Target, molybdopterin-guanine dinucleotide biosynthesis protein B from Paenibacillus: MSLDRKGKQPFIGQIVGYKNTGKTTFMGSILTTLKARGYRVAVIKHDAHGFEMDHHDTDTYKHREAGAEGVAIVSPGRTAVLEERTAGLDELLGRFDSYDCILLEGFKEAPYPKLVMIKEAGDAELLGRLPCVAGAVCWPGMKEQVLQQFTSLSVYGTEEAEQAAHWIAERITGRARA

Starting minibinder, 63 residues: MKKKNLKKLQKQLEKAEKSKNIYEGYVKLAEEVKKILKEEGKTGKYILALPFPDEDTFVVFTL

Here is the predicted structure of the unmutated complex.
Amino acid sequence: MSLDRKGKQPFIGQIVGYKNTGKTTFMGSILTTLKARGYRVAVIKHDAHGFEMDHHDTDTYKHREAGAEGVAIVSPGRTAVLEERTAGLDELLGRFDSYDCILLEGFKEAPYPKLVMIKEAGDAELLGRLPCVAGAVCWPGMKEQVLQQFTSLSVYGTEEAEQAAHWIAERITGRARA
Amino acid sequence: MKKKNLKKLQKQLEKAEKSKNIYEGYVKLAEEVKKILKEEGKTGKYILALPFPDEDTFVVFTL
């Protein structure tokens, strides 16, 4: 009984999209629903400015572990930790392997099921380009255009975070339907 | 990190923890951390790790 989670991997899912398409707001709404259902959830967010993926600075990695520094940012009852270090996505995912799910905000090229934010027609190119697209999250007026081009895709409105969270919850607790 | 900047971040963390959307508050805090690191001439890569008050949710920012 105490070892149930040892052989069970978290569900890993992503919310991706271009700048200013509502990723952070939608993620926050999903978190509210998942937490109300009692799940342990980790979120990993990449820096919003200038960094799409973390593979390109290989020379930087050579200096990371010498003299690493940490800063504690303390509030009553909580401590946030800021460290100078490099961590790849796989390392961070392993840190949370005891959680029910791990949600990524960004990391467009990562190979996990993802929902893509669609604010305007040009955003829809991501649906055909990115790996492992599971669905779209559409601003008002965009659902119909997306369904015309991607007729079998799951489509949510930006107001439907509970439905997206349910989709996630099904994959935490059981076999997802294909 | 300079003490005045650390105090600013501490107050912003307290504000975020009390907000109705804690995740959005933490995203704004991470943006301020990045701004301060740039102001202080810090050019390295950073990890900012933030637990939610309920201890069942955790957020990590790569900066």
């Amino acid at each position: 009984m105490s070892l149930d989670r040892k052989g069970k991997q978290p569900f890993i899912g992503q919310i991706v999209g271009y700048k200013n398409t509502g990723k952070t707001t939608f993620m926050g709404s999903i978190l509210t629903t998942l937490k109300a259902r009692g799940y342990r959830v980790a979120v990993i967010k990449h820096d919003a400015h200038g960094f799409e993926m973390d593979h390109h600075d290989t020379d930087t990695y050579k200096h990371r572990e010498a003299g690493a520094e940490g800063v504690a940012i303390v509030s009553p009852g909580r401590t946030a930790v800021l460290e100078e270090r490099t961590a790849g996505l796989d390392e961070l995912l392993g840190r949370f392997d005891s959680y029910d799910c791990i949600l990524l905000e960004g990391f467009k090229e990562a190979p996990y099921p993802k929902l893509v934010m669609i604010k305007e027609a040009g955003d829809a190119e991501l649906l055909g380009r990115l790996p492992c697209v599971a669905g779209a999250v559409c601003w008002p007026g965009m659902k119909e255009q997306v369904l015309q081009q991607f007729t079998s895709l799951s489509v949510y409105g930006t107001e439907e975070a509970e439905q997206a969270a349910h989709w996630i919850a099904e994959r935490i607790t059981g076999r997802a339907r294909a | 990190m300079k003490k005045k900047n650390l105090k600013k971040l501490q107050k912003q963390l307290e504000k975020a923890e009390k907000s109705k959307n804690i995740y959005e508050g933490y995203v704004k805090l991470a943006e301020e951390v990045k701004k301060i690191l740039k102001e202080e001439g810090k050019t390295g890569k950073y990890i900012l790790a933030l637990p939610f008050p309920d201890e069942d949710t955790f957020v990590v920012f790569t900066l």

The site centers on two target strands, V41–D47 and R78–E84, each paired with a binder strand through backbone hydrogen bonds. The binder's first helix lies against target I73–P76, and its second reaches the target helix bearing T24–L31. All structures and binding outcomes here are computed, not measured. Replacements are in the binder, and the starting design is the first lead.

## Q10E/V59Y

Binder Q10 grazes target I73 and V74, while V59 packs against target V43. Compared with the current lead, this mutant is predicted to bind far more loosely. It has no reliable pose, and the original contacts do not explain why.

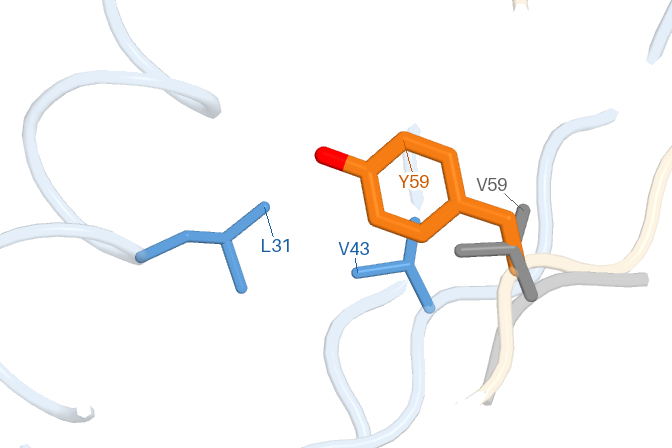
V59Y near target L31 and V43, with the old side chain gray, the new one orange and target residues blue. These views use one predicted model apiece and draw its polar contacts as dashes; the text counts only contacts that most of the models share.

## F52Q/E55N

Binder F52 rests on target K35 and hydrogen-bonds through its backbone to target R78, which binder E55 brushes. The mutant is predicted to underperform the current lead badly. No dependable pose emerges, leaving the cause open.

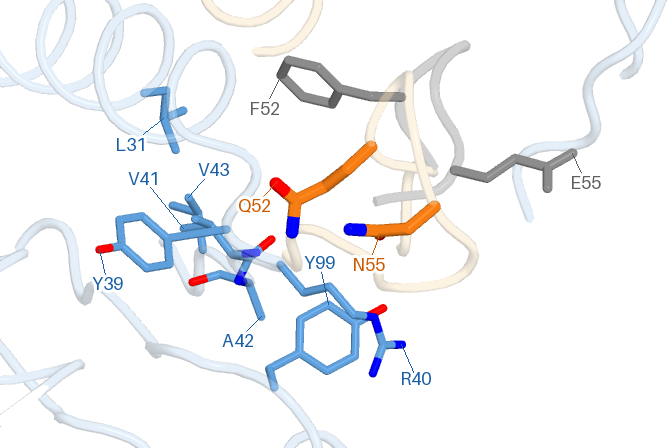
F52Q/E55N overlaid on the earlier pose, near target R40, V41 and Y99.

## L48F/P53I

Binder L48 packs against target L82, and the P53 backbone bonds to target R78. The predicted consequence is greatly weakened binding. The pose is uncertain; a crowded strand or a loop freed of its rigid proline could be responsible.

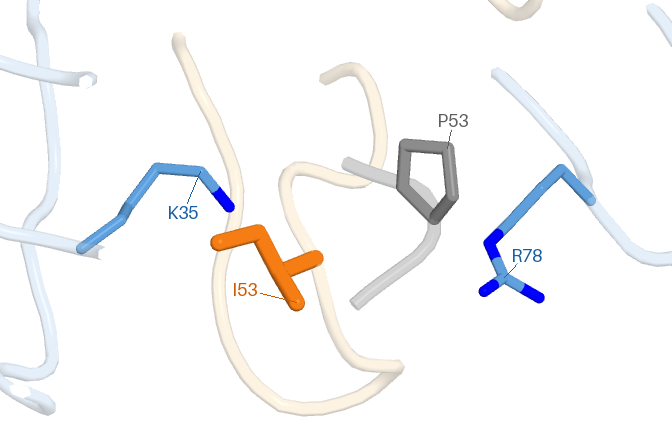
P53I overlaid on the earlier pose, near target K35 and R78.

## V27A/V33L

In the binder's second helix, V27 contacts target T24 and K45, and V33 contacts target L82. The model expects binding to fall sharply. It cannot place the mutant reliably, perhaps because alanine leaves a gap or leucine overfills its space.

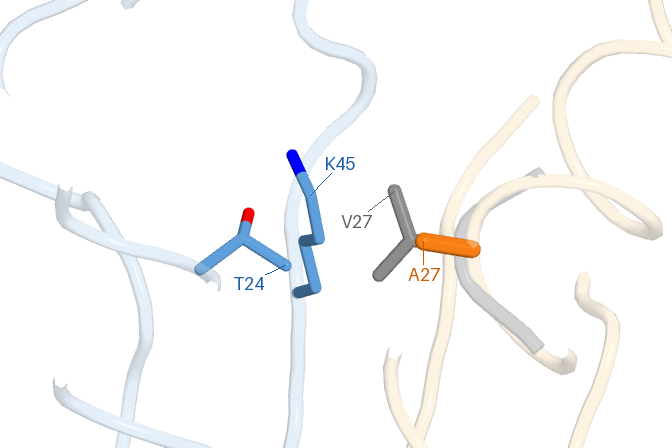
V27A overlaid on the earlier pose, near target T24 and K45.

## Y46F/L48V

Binder Y46 lies along target L82, E83 and E84, and L48 also touches target L82. The mutant likely ranks far below the current lead as a binder. No trustworthy pose is found, so the lost hydroxyl or the shorter side chain may matter even though both positions stay hydrophobic.

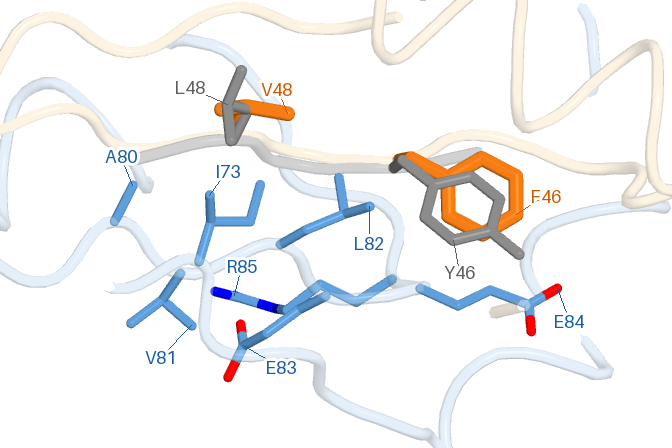
Y46F/L48V overlaid on the earlier pose, along target A80–R85.

## F52Q/V59Y

Binder F52 contacts target K35 and R78, and V59 contacts target V43. This pair produces tighter predicted binding and becomes the current lead.

Binder Q52 bonds to the target G77 backbone and packs against R78, while binder Y59 keeps the contact with target V43. Binder E17 gains a bond to the target R78 backbone and N21 reaches target G28, although binder D54 loses its salt bridge to target K35. These adjustments may improve the fit. Neither replacement can be credited alone, and each appeared earlier in a far worse pair, so context appears to matter.

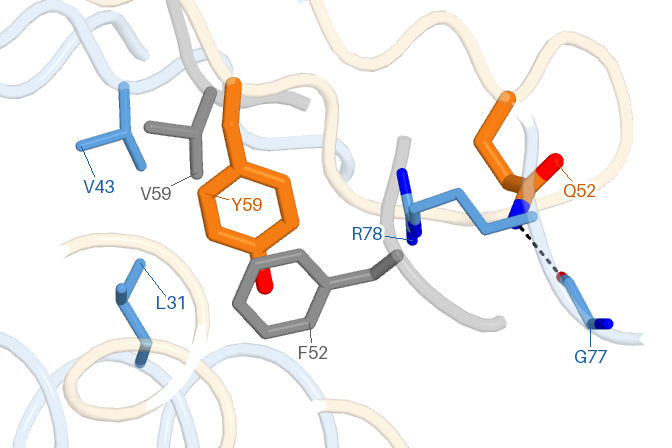
F52Q/V59Y near target V43, G77 and R78, with the old binder laid onto the new pose.

## N21R/K45W

Binder N21 sits against target G28, while binder K45 pairs its backbone with target R85 and touches T86. The mutant is expected to fall far short of the current lead. Its placement is unreliable, possibly because one of the larger side chains does not fit.

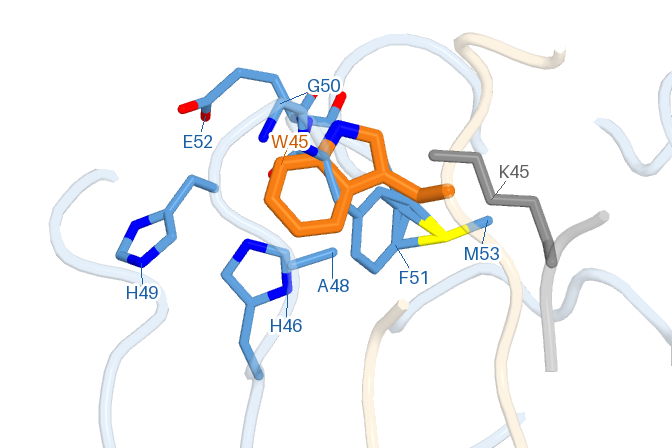
K45W overlaid on the earlier pose, near target H46 and H49–M53.

## L13Q/I47L

Binder L13 packs against target I73 and S75. Binder I47 pairs with the target E83 backbone and contacts R85 and A87. The computed consequence is much weaker binding, with no clear pose. Glutamine may suit the isoleucine surface poorly, or the strand may prefer a beta-branched residue.

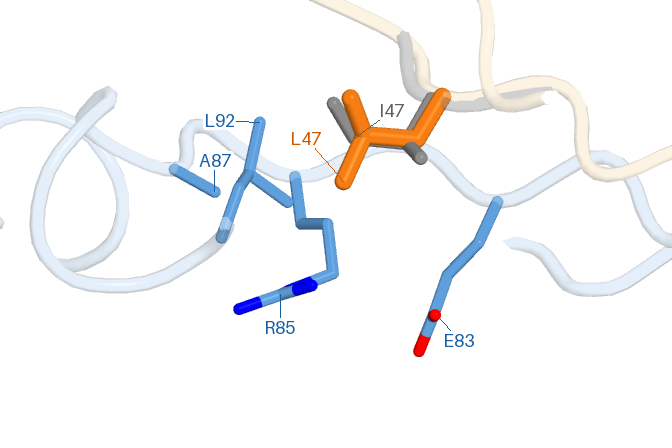
I47L overlaid on the earlier pose, near target E83, R85 and A87.

## K45I/D56F

Binder K45 and D56 make backbone bonds to target R85 and V41, respectively. The model expects binding to drop steeply and finds no convincing pose. Both replacements turn charged loop residues hydrophobic, which may disturb the loops adjoining the paired strands.

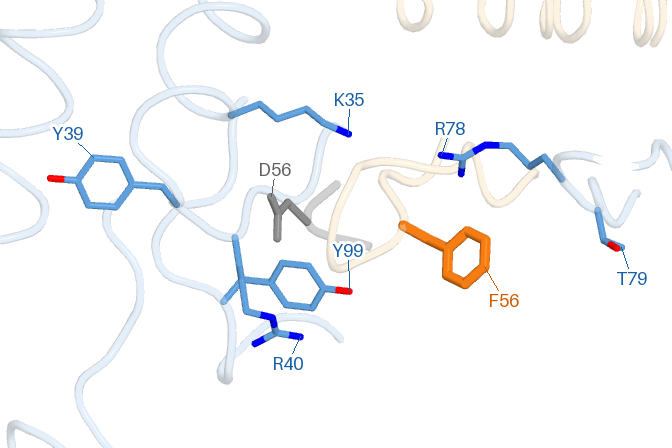
D56F overlaid on the earlier pose, near target K35, R40 and R78.

## L29K/Y46N

Binder L29 just reaches target A80, and Y46 covers target L82–E84. The mutant likely ranks well below the current lead. Its pose is doubtful; a charge near the nonpolar patch or the loss of the tyrosine could account for this.

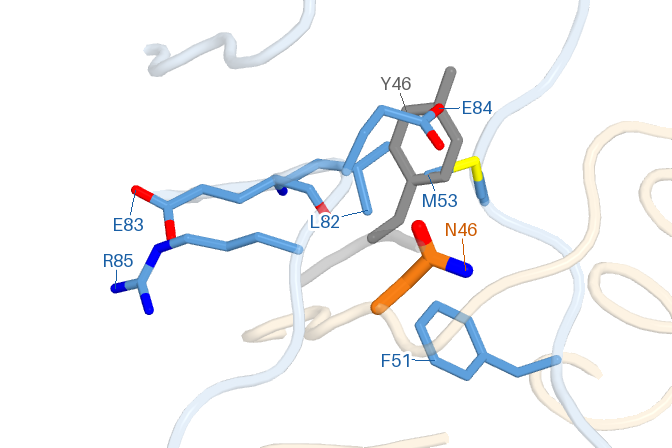
Y46N near target L82–R85.

## E55N

In the current lead, binder E55 forms a salt bridge with target R78. E55N produces tighter predicted binding and is carried forward.

Binder N55 makes no persistent target contact, and Q52 no longer packs against target R78, but binder D56 gains a salt bridge to target K35. Removing one of three consecutive acidic residues may let the loop settle more favorably, though evidently not in every context, given the F52Q/E55N result.

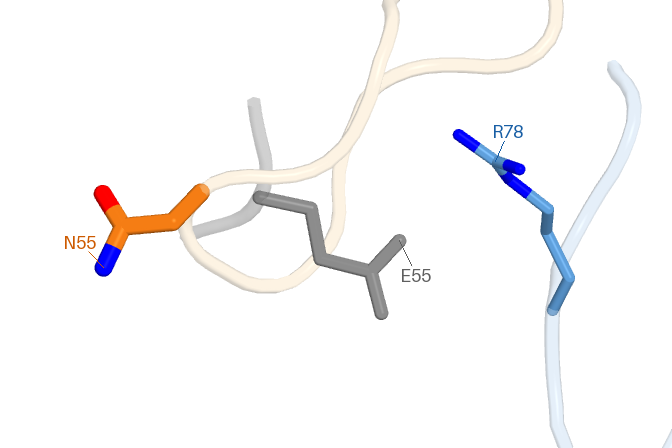
E55N beside target R78.

## L6H/L13E

Binder L6 skims target V71–I73, and L13 rests on target I73 and S75. The mutant is predicted to trail the current lead by a wide margin, without a settled pose. As with L13Q/I47L, polar side chains facing target I73 are a plausible cause.

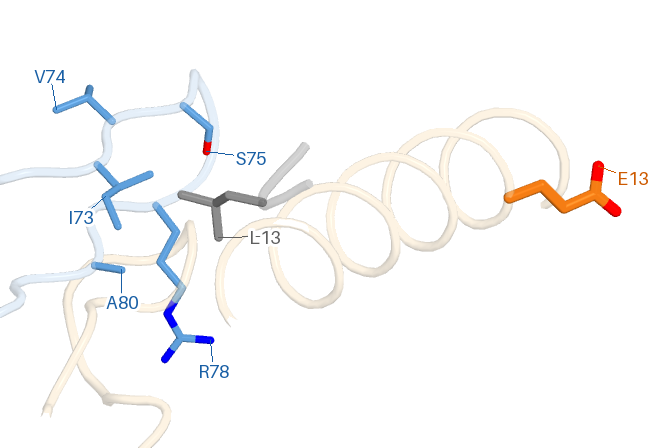
L13E overlaid on the earlier pose, near target I73 and S75.

## Q10I/V27Y

Binder Q10 now bonds to the target V74 backbone, and V27 packs against target T24 and K45. The expected consequence is severely weakened binding, and the pose is unresolved. Isoleucine cannot make that side-chain bond, and tyrosine may be too large for the valine's space.

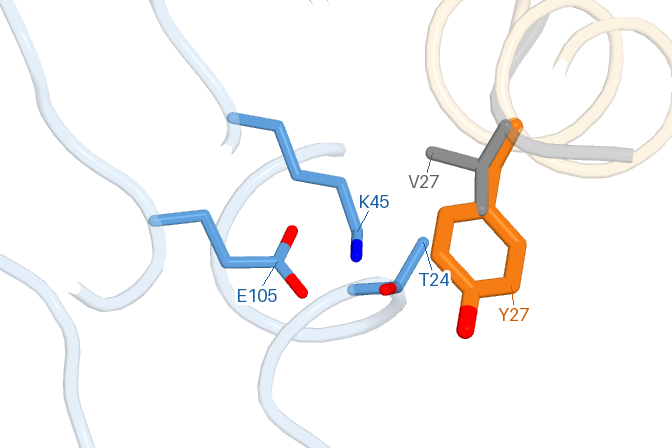
V27Y overlaid on the earlier pose, near target T24, K45 and E105.

## Q10E

Binder Q10 hydrogen-bonds to the target V74 backbone. The model expects binding to hold about steady, and the current lead is unchanged. Binder E10 retains a bond there and packs against target I73 and V74, while binder K34 loses a bond to the target D47 backbone. The similarly shaped glutamate seems an even trade.

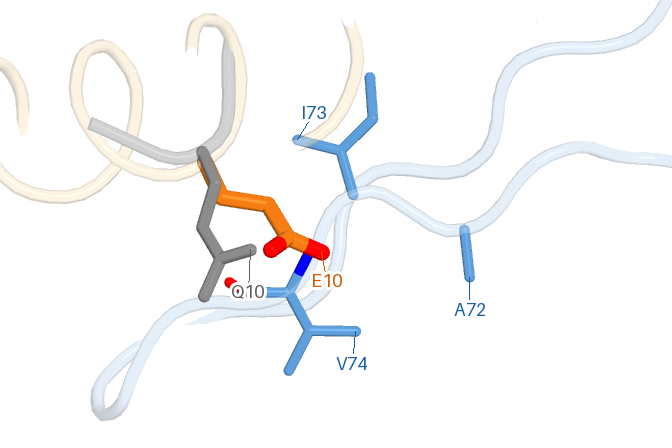
Q10E near target A72, I73 and V74.

## Q10E/L29F

Binder Q10 bonds to target V74, and L29 only grazes target A80. The mutant likely ranks above the current lead as a binder, and both replacements are kept.

Binder E10 behaves as it did alone, while F29 packs against target I73 and A80 and binder L37 gains contact with target L82. Binder T62 trades a bond to target H46 for one to the D47 backbone, which binder K34 gives up. Since Q10E alone was neutral, the gain points to L29F, at least alongside E10. Its ring probably fills nonpolar space that leucine left open.

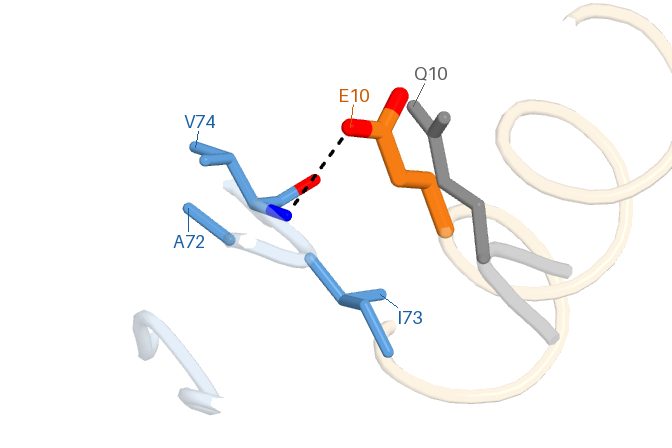
Q10E beside target I73 and V74.

## E17Y/K45Y

Binder E17 bonds to target S75 and the backbones of G77 and R78, while binder K45 contacts target R85 and T86. The mutant is predicted to bind far more loosely than the current lead, with no credible pose. Tyrosine probably cannot reproduce the carboxylate's bonding network, though K45Y may also contribute.

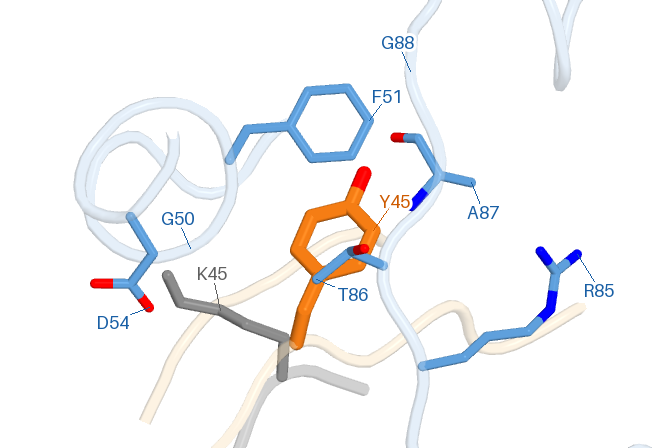
K45Y overlaid on the earlier pose, near target R85–G88.

## G44K/L48R

Binder G44 lightly touches target E84, and L48 packs against target L82. The mutant is expected to underperform the current lead greatly. No firm pose results; the loop may need glycine's flexibility, or arginine may disrupt the hydrophobic packing.

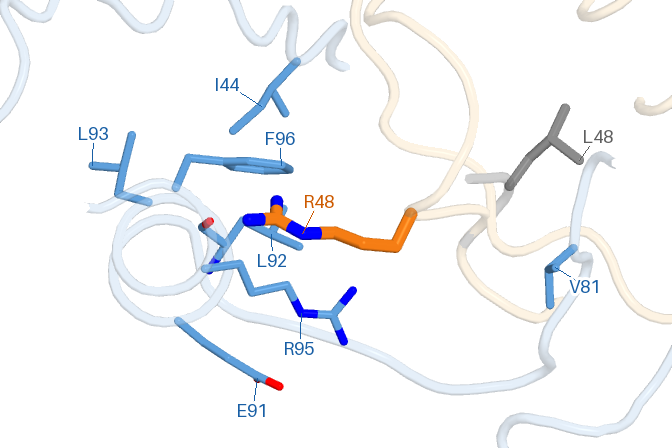
L48R overlaid on the earlier pose, near target V81, L92 and F96.

## Final design and target preferences

The best design carries Q10E/L29F/F52Q/E55N/V59Y and is predicted to bind far better than the start, through a confidently modelled interface.

Final sequence: MKKKNLKKLEKQLEKAEKSKNIYEGYVKFAEEVKKILKEEGKTGKYILALPQPDNDTFYVFTL

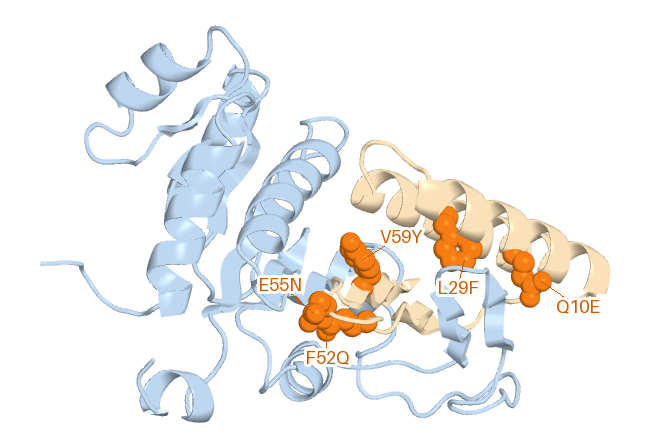
The final complex, target pale blue and binder pale orange, with side chains that differ from the start as orange spheres.

The predictions favor backbone pairing on two fronts: binder residues 45, 47 and 49 with target R85, E83 and V81, and binder residues 58, 60 and 62 with target V41, V43 and K45. Hydrophobic side chains reinforce this frame. Binder L6, L9, L13 and F29 cover target I73; binder V33, L37, Y46 and L48 cover target L82; and binder F58 and V60 meet target F96.

Polar groups are favored where they find partners: binder E17 at target S75–R78, glutamine or glutamate at binder position 10 for target V74, and binder Y23, K34 and D56 at target E105, D47 and K35. Binder Q52 and Y59 work as a pair, ending up against target Y99 and V43, and with them neutral N55 is preferred to glutamate.

The predictions argue against polar replacements of binder L6, L13 or L29, resizing V27, making K45 hydrophobic or aromatic, and altering Y46–L48. All of these were tested only in pairs, so they are cautions rather than rules for single positions.